This site on an Arenibacter response regulator poses a mixed chemical problem. Its helices expose greasy leucine and isoleucine side chains among lysines and a glutamate, next to an asparagine-rich loop. A binder has to cover the nonpolar surface without stranding the polar groups around it.

Target sequence: MIPLVYIIDDDLVSQFATQYRLKQAIGECSLVSFDSAKEGLKGFIDQLTDGKKLPDILFLDLEMPNMDGWEFLKEFRNIHNNNIPTEIYVLSAFANAEDRKKVKNHPMVKGYFNKPLTLVDAKKIVINKQKVKLSSD

Starting nanobody: QVQLQESGGGLVQSGGSLRLSCAASRNILILFIMGWYRQAPGNQRELVASILTSGLAFYVDSVKGRFTISRDIAENTVYLQMNSLNPEDTAVYYCKGYELGPTGVLSYWGKGTQVTVSS

Here is the predicted structure of the unmutated complex.
Amino acid sequence: MIPLVYIIDDDLVSQFATQYRLKQAIGECSLVSFDSAKEGLKGFIDQLTDGKKLPDILFLDLEMPNMDGWEFLKEFRNIHNNNIPTEIYVLSAFANAEDRKKVKNHPMVKGYFNKPLTLVDAKKIVINKQKVKLSSD
Amino acid sequence: QVQLQESGGGLVQSGGSLRLSCAASRNILILFIMGWYRQAPGNQRELVASILTSGLAFYVDSVKGRFTISRDIAENTVYLQMNSLNPEDTAVYYCKGYELGPTGVLSYWGKGTQVTVSS
């Protein structure tokens, strides 16, 4: 199976930087970007309700207008269950101590990275997901 | 398991308004998302608006600013307020709800209510 990755970030330059790094770390993958938390949530819900493939990895910016990353996590908790494979990683341009502590304690967040995403960190994520990656015939 | 019944459809002139209701047979909070879909003759059924248990609402572009989805938890009812109607809005409108089951998503359709917008 080709990995499906969501990127939720309102900054187009940041989106492209994340996409570029992920292409370096992942071979064939499907990358879908959303310019807002609300659109990202809608995209996920549409896949869930249609019985379609859910993202394996979701990168979430914390600071976005209207609906921020914390509000996204709150909504996502209401629709998440043990059958959903999606791992959420937070990306932030600014890492204050309060946000880092909140992320470390958040049950829905697998990891936290500063922007820009490094190749080393991207490879760590890919290696962890490869344990569940399925080969095609 | 959950029965959904729409009401409030009918005939209205262009520029008019209608309010659709969708009554559920059980507490609507078990439906993590509810939505309104519509089907015009010869077309596929399409999503119009949806609402999460939190109250967060989503709309397709063609109805933004004209339609409002809402709910009354005490009455187990979801509403669709349709303003500035035009003939392109003519369709059978269906209510749908989704429940998280142990192994997947369960869904329930209403029987539909006809909306006809005359020019």

Every structure and outcome here is computed, and none is measured. Numbering runs sequentially along each chain rather than following an antibody scheme.

The nanobody starts with all three binding loops engaged. Its Phe32 (CDR1) rests against target Leu48, Thr49 and Ile79. In CDR2, Leu52 meets target Ile45, Ser54 hydrogen-bonds to target Glu75, and Phe58 covers target Lys38, Leu41 and Lys42. CDR3 reaches both the helices and the loop.

## Step 1: F32M+Y98W

F32M+Y98W is predicted to impair binding relative to the starting design. In CDR3, Trp98 keeps tyrosine's contact with target Thr49 and adds a hydrogen bond to its backbone. Binder Met32, however, holds none of phenylalanine's contacts. Losing that ring's packing may cost more than the new bond repays.

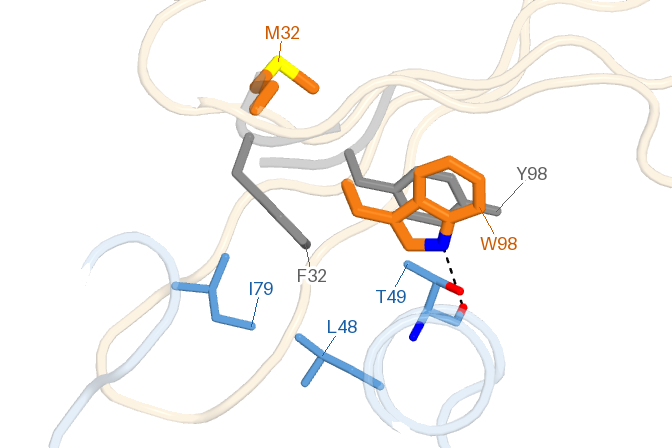
F32M+Y98W near target Leu48, Thr49 and Ile79, with old side chains gray, new ones orange and target residues blue. Each close-up shows one of several predicted models, with close polar atoms joined by dashes; the discussion ignores those that don't recur across predictions.

## Step 2: Y98R+V105D

Y98R+V105D is predicted to impair binding severely. These CDR3 positions originally lie against target Thr49 and Leu48, respectively, and the variant has no reliable docking arrangement. Charges plausibly suit this uncharged patch poorly, though neither edit is tested alone.

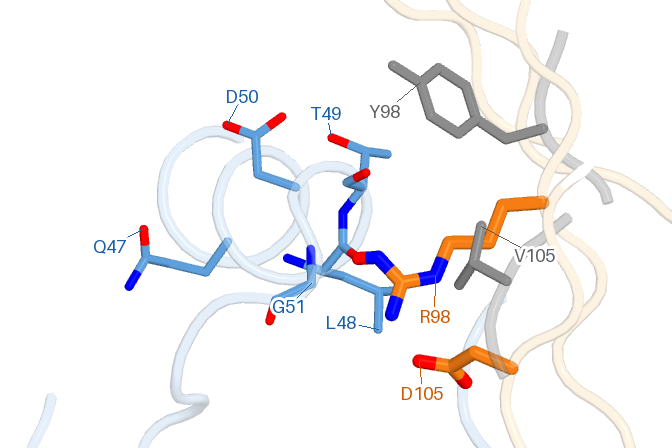
Y98R+V105D beside the target stretch from Gln47 to Gly51.

## Step 3: Y98F+P102S

Together, Y98F+P102S are predicted to improve binding, and the variant becomes the current lead. Binder Phe98 still touches target Thr49, and Ser102 keeps proline's backbone hydrogen bond to target Asn83. CDR3 sheds a phenolic hydroxyl and a backbone constraint, but the unchanged contacts leave the gain unexplained.

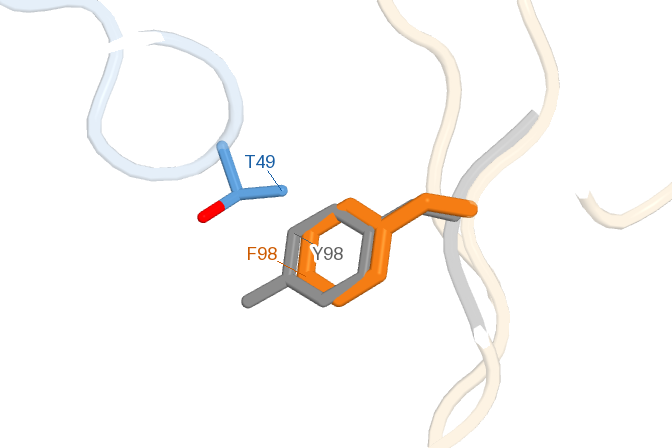
Y98F beside target Thr49.

## Step 4: L56Y+F98Y

L56Y+F98Y is predicted to impair binding greatly. In the current lead, CDR2's Leu56 sits against target Met67 and binder Phe98 against target Thr49, whereas the variant cannot be placed with confidence. Since the starting design accommodates Tyr98, the bulkier ring at 56 is the likelier problem.

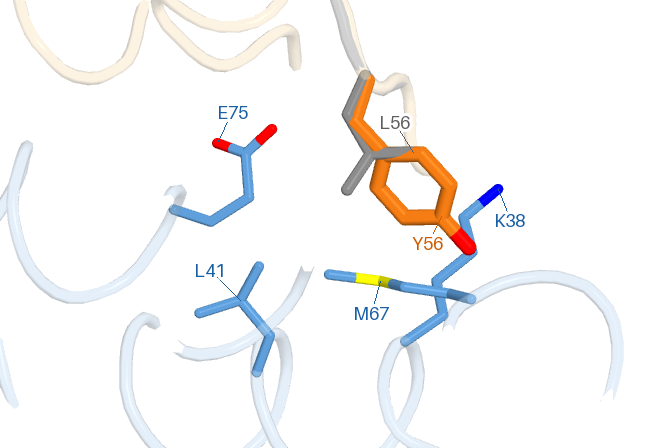
L56Y laid onto the earlier design's pose, near target Lys38, Leu41, Met67 and Glu75.

## Step 5: T53N+L106P

T53N+L106P is predicted to improve binding, and both edits carry forward. CDR2's Thr53 only grazes target Asn78, and its replacement has no lasting contact. Neither does CDR3 position 106, before or after.

Elsewhere, binder Ile33 gains packing against target Ile45 and Thr49, and binder Leu100 against target Asn81, while binder Val105 leaves target Leu48. The benefit may therefore be indirect, perhaps through altered loop shape.

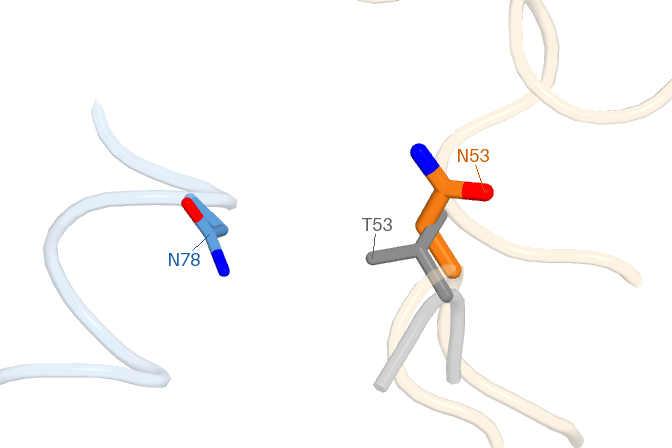
T53N near target Asn78.

## Step 6: F98Y+S102D

The CDR3 pair F98Y+S102D is predicted to impair binding and is dropped. Binder Tyr98 stays on target Thr49, and Asp102 makes a backbone hydrogen bond to target Asn83, which serine now only brushes. Binder Val105 regains target Leu48, but binder Ile33 loses target Ile45 and Thr49, which may outweigh those gains.

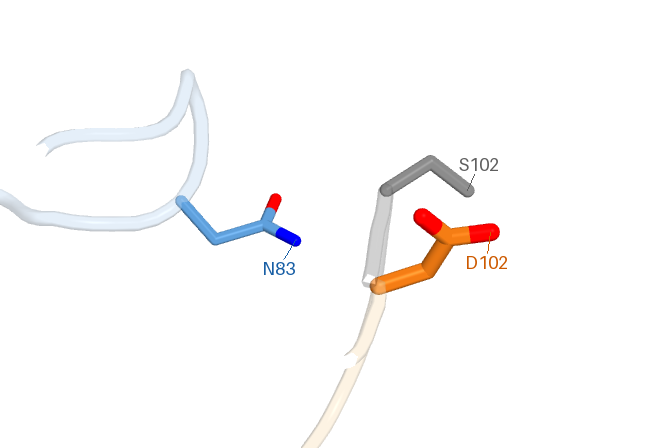
S102D beside target Asn83.

## Step 7: L52I+L56F

In CDR2, L52I+L56F is predicted to impair binding sharply. Binder Leu52 nestles against target Ile45, whereas isoleucine only skims it and target Glu75. Binder Phe56 retains leucine's partners, target Met67 and Glu75. Branching closer to the backbone at 52 may spoil the fit, although the larger ring at 56 could also contribute.

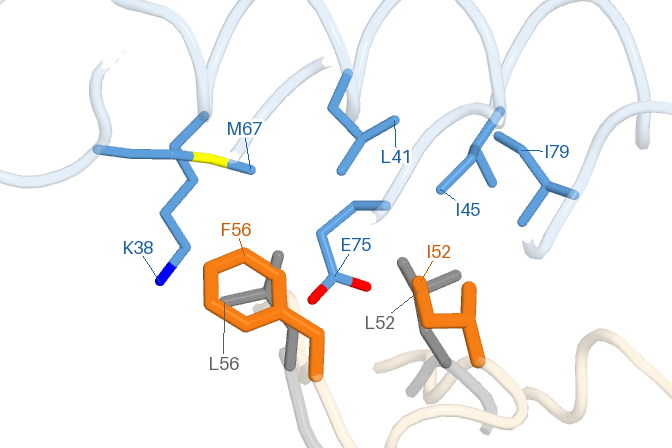
L52I+L56F among target Lys38, Leu41, Ile45, Met67, Glu75 and Ile79.

## Step 8: I33M+S54Y

I33M+S54Y is predicted to impair binding heavily. In the current lead, CDR1's Ile33 covers target Ile45 and Thr49, and CDR2's Ser54 hydrogen-bonds to target Glu75. The variant yields no trustworthy pose. Tyrosine holds its hydroxyl much farther out than serine and may miss the glutamate, but methionine's role is unresolved.

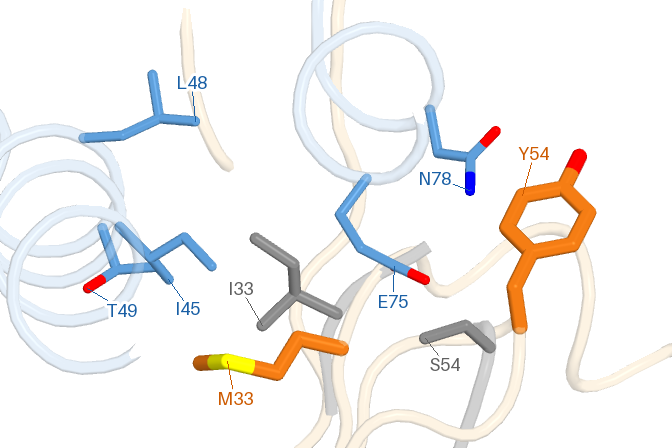
I33M+S54Y with target Ile45, Leu48, Thr49, Glu75 and Asn78.

## Step 9: F32Y+L56P

F32Y+L56P is predicted to impair binding by a wide margin. Binder Tyr32 gains hydrogen bonds to target Glu75 and Asn78 and keeps Ile79, but gives up Leu48. Binder Pro56 retains target Glu75 and loses Met67. Binder Lys64 also forms a salt bridge with target Glu39, while binder Leu100 leaves target Asn81. New polar contacts compete with water and may not repay the lost packing.

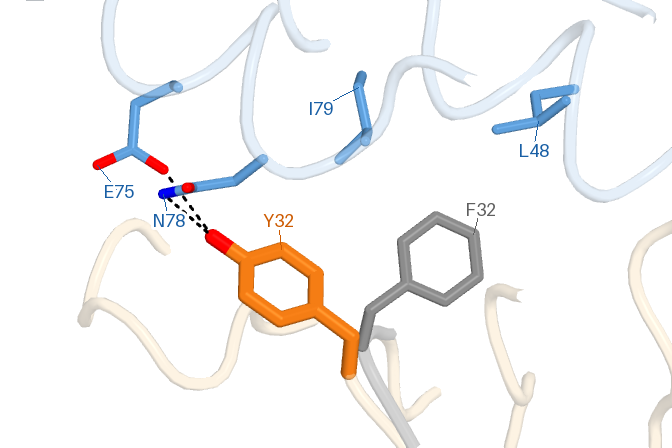
F32Y among target Leu48, Glu75, Asn78 and Ile79.

## Step 10: I33L+T103S

I33L+T103S, predicted to improve binding, joins the current lead. Both positions actually loosen their contacts: CDR1's Leu33 only brushes target Ile45 and Thr49, and CDR3's Ser103 trades a backbone hydrogen bond to target Asn83 for a light touch. Binder Val105 returns to target Leu48, but it also does so in steps 6 and 7, so the contacts offer no clear explanation.

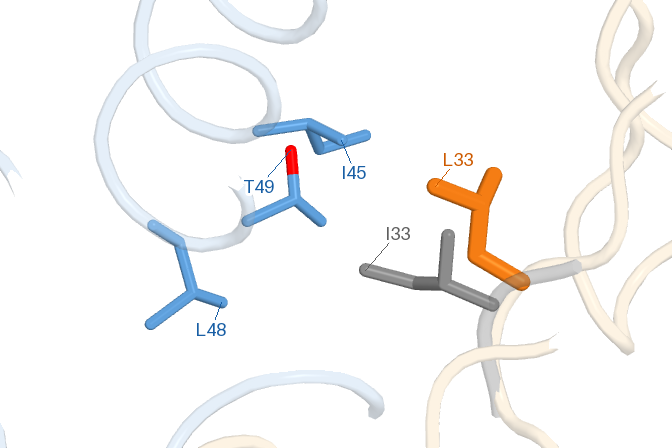
I33L near target Ile45, Leu48 and Thr49.

## Step 11: F98Q+G101N

Within CDR3, F98Q+G101N is predicted to impair binding. Binder Gln98 still meets target Thr49, but Asn101 exchanges glycine's backbone hydrogen bond to target Asn81 for glancing contact with Asn81 and Asn83. Binder Leu100 gains target Leu48, while binder Leu56 loses target Met67. The missing bond, ring or methionine contact could each matter.

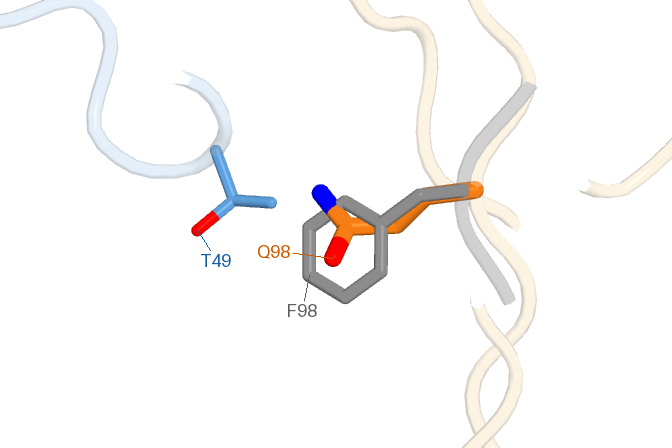
F98Q beside target Thr49.

## Step 12: L100Y+G101P

With L100Y+G101P, predicted binding is about unchanged, and the current lead stays. In CDR3, Leu100 rests on target Ile79 and Asn81, while tyrosine only grazes these and target Asn78. Binder Pro101 keeps the backbone bond to target Asn81 and adds packing against Leu48, possibly offsetting that loss.

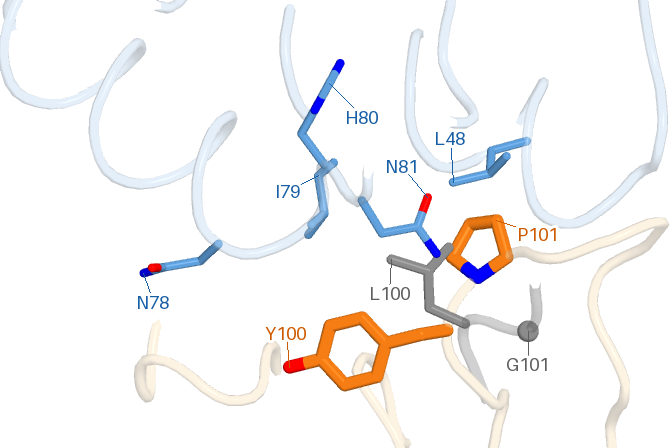
L100Y+G101P with target Leu48 and Asn78 through Asn81.

## Step 13: L52E+G101L

L52E+G101L is predicted to impair binding drastically. The nanobody docks differently: its Glu52 pairs with target Lys23, and its Leu101 skims target Arg21 and Pro116. Their former contacts with target Ile45 and Asn81 are gone. Burying a carboxylate against isoleucine is costly, which may help drive the move.

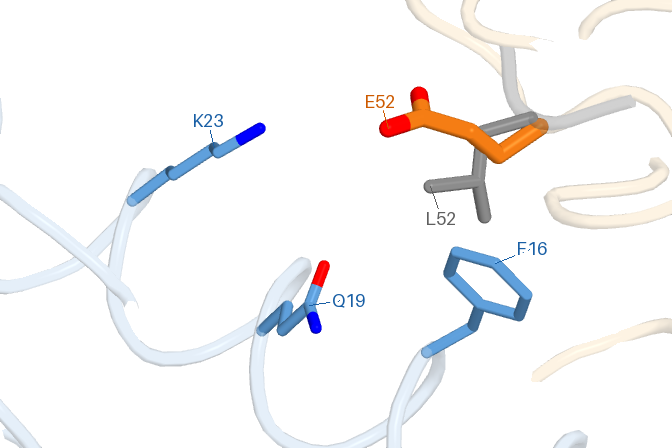
L52E near target Phe16, Gln19 and Lys23, with the old binder laid onto the new pose.

## Step 14: L33Y+F98Y

L33Y+F98Y is predicted to leave binding much the same and is not kept. CDR1's Tyr33 lies more fully against target Ile45 and Thr49 than leucine does, and binder Tyr98 preserves the Thr49 contact. This patch appears to have room for both rings, without a net benefit.

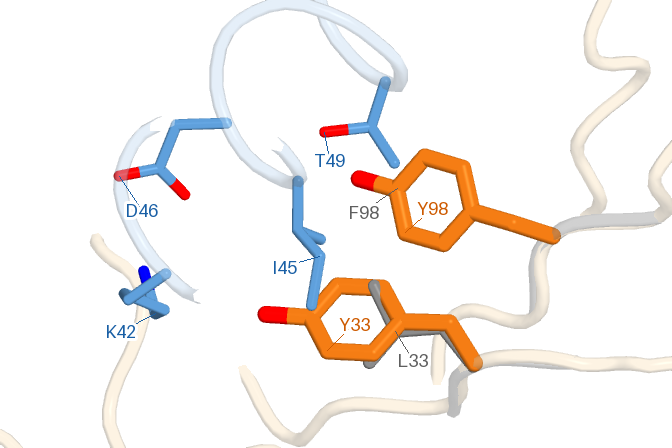
L33Y+F98Y near target Lys42, Ile45, Asp46 and Thr49.

## Step 15: S54Y+G101M

S54Y+G101M is predicted to impair binding severely. Binder Tyr54 leans on target Asn78 instead of hydrogen-bonding to Glu75, and binder Met101 loses the backbone bond to target Asn81. New packing between binder Leu100 and target Leu48 apparently cannot compensate.

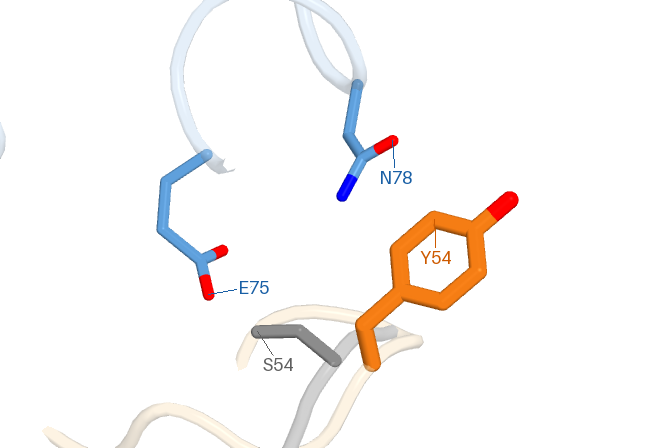
S54Y beside target Glu75 and Asn78.

## What this target wants

The best design comes from step 10 and carries I33L+T53N+Y98F+P102S+T103S+L106P. Together, these edits are predicted to improve binding greatly over the start, with a confidently modelled interface.

Final sequence: QVQLQESGGGLVQSGGSLRLSCAASRNILILFLMGWYRQAPGNQRELVASILNSGLAFYVDSVKGRFTISRDIAENTVYLQMNSLNPEDTAVYYCKGFELGSSGVPSYWGKGTQVTVSS

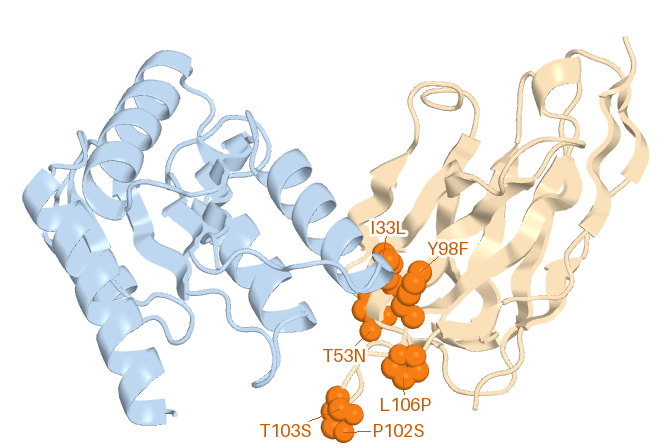
The final complex, with the target pale blue, the binder pale orange and side chains that differ from the start as orange spheres.

The predictions favor a largely hydrophobic binder face: Phe32 on target Leu48 and Ile79, Leu52 on target Ile45, Leu56 by target Met67, and Phe58 across target Lys38, Leu41, Lys42 and Ile45. CDR3 adds an aromatic ring at 98 on target Thr49, Leu100 on target Ile79 and Val105 on target Leu48.

They also favor compact polar contacts: a small hydroxyl at binder position 54 for target Glu75, and backbone hydrogen bonds from binder Ala57, Gly101 and Ser102 to target Lys38, Asn81 and Asn83, respectively. Proline also preserves the bond at 101.

Because the edits come in pairs, individual lessons remain inferences. Still, the predictions argue against charges on the hydrophobic face, rings at binder positions 54 or 56, longer side chains at 101, and trading established packing for extra hydrogen bonds.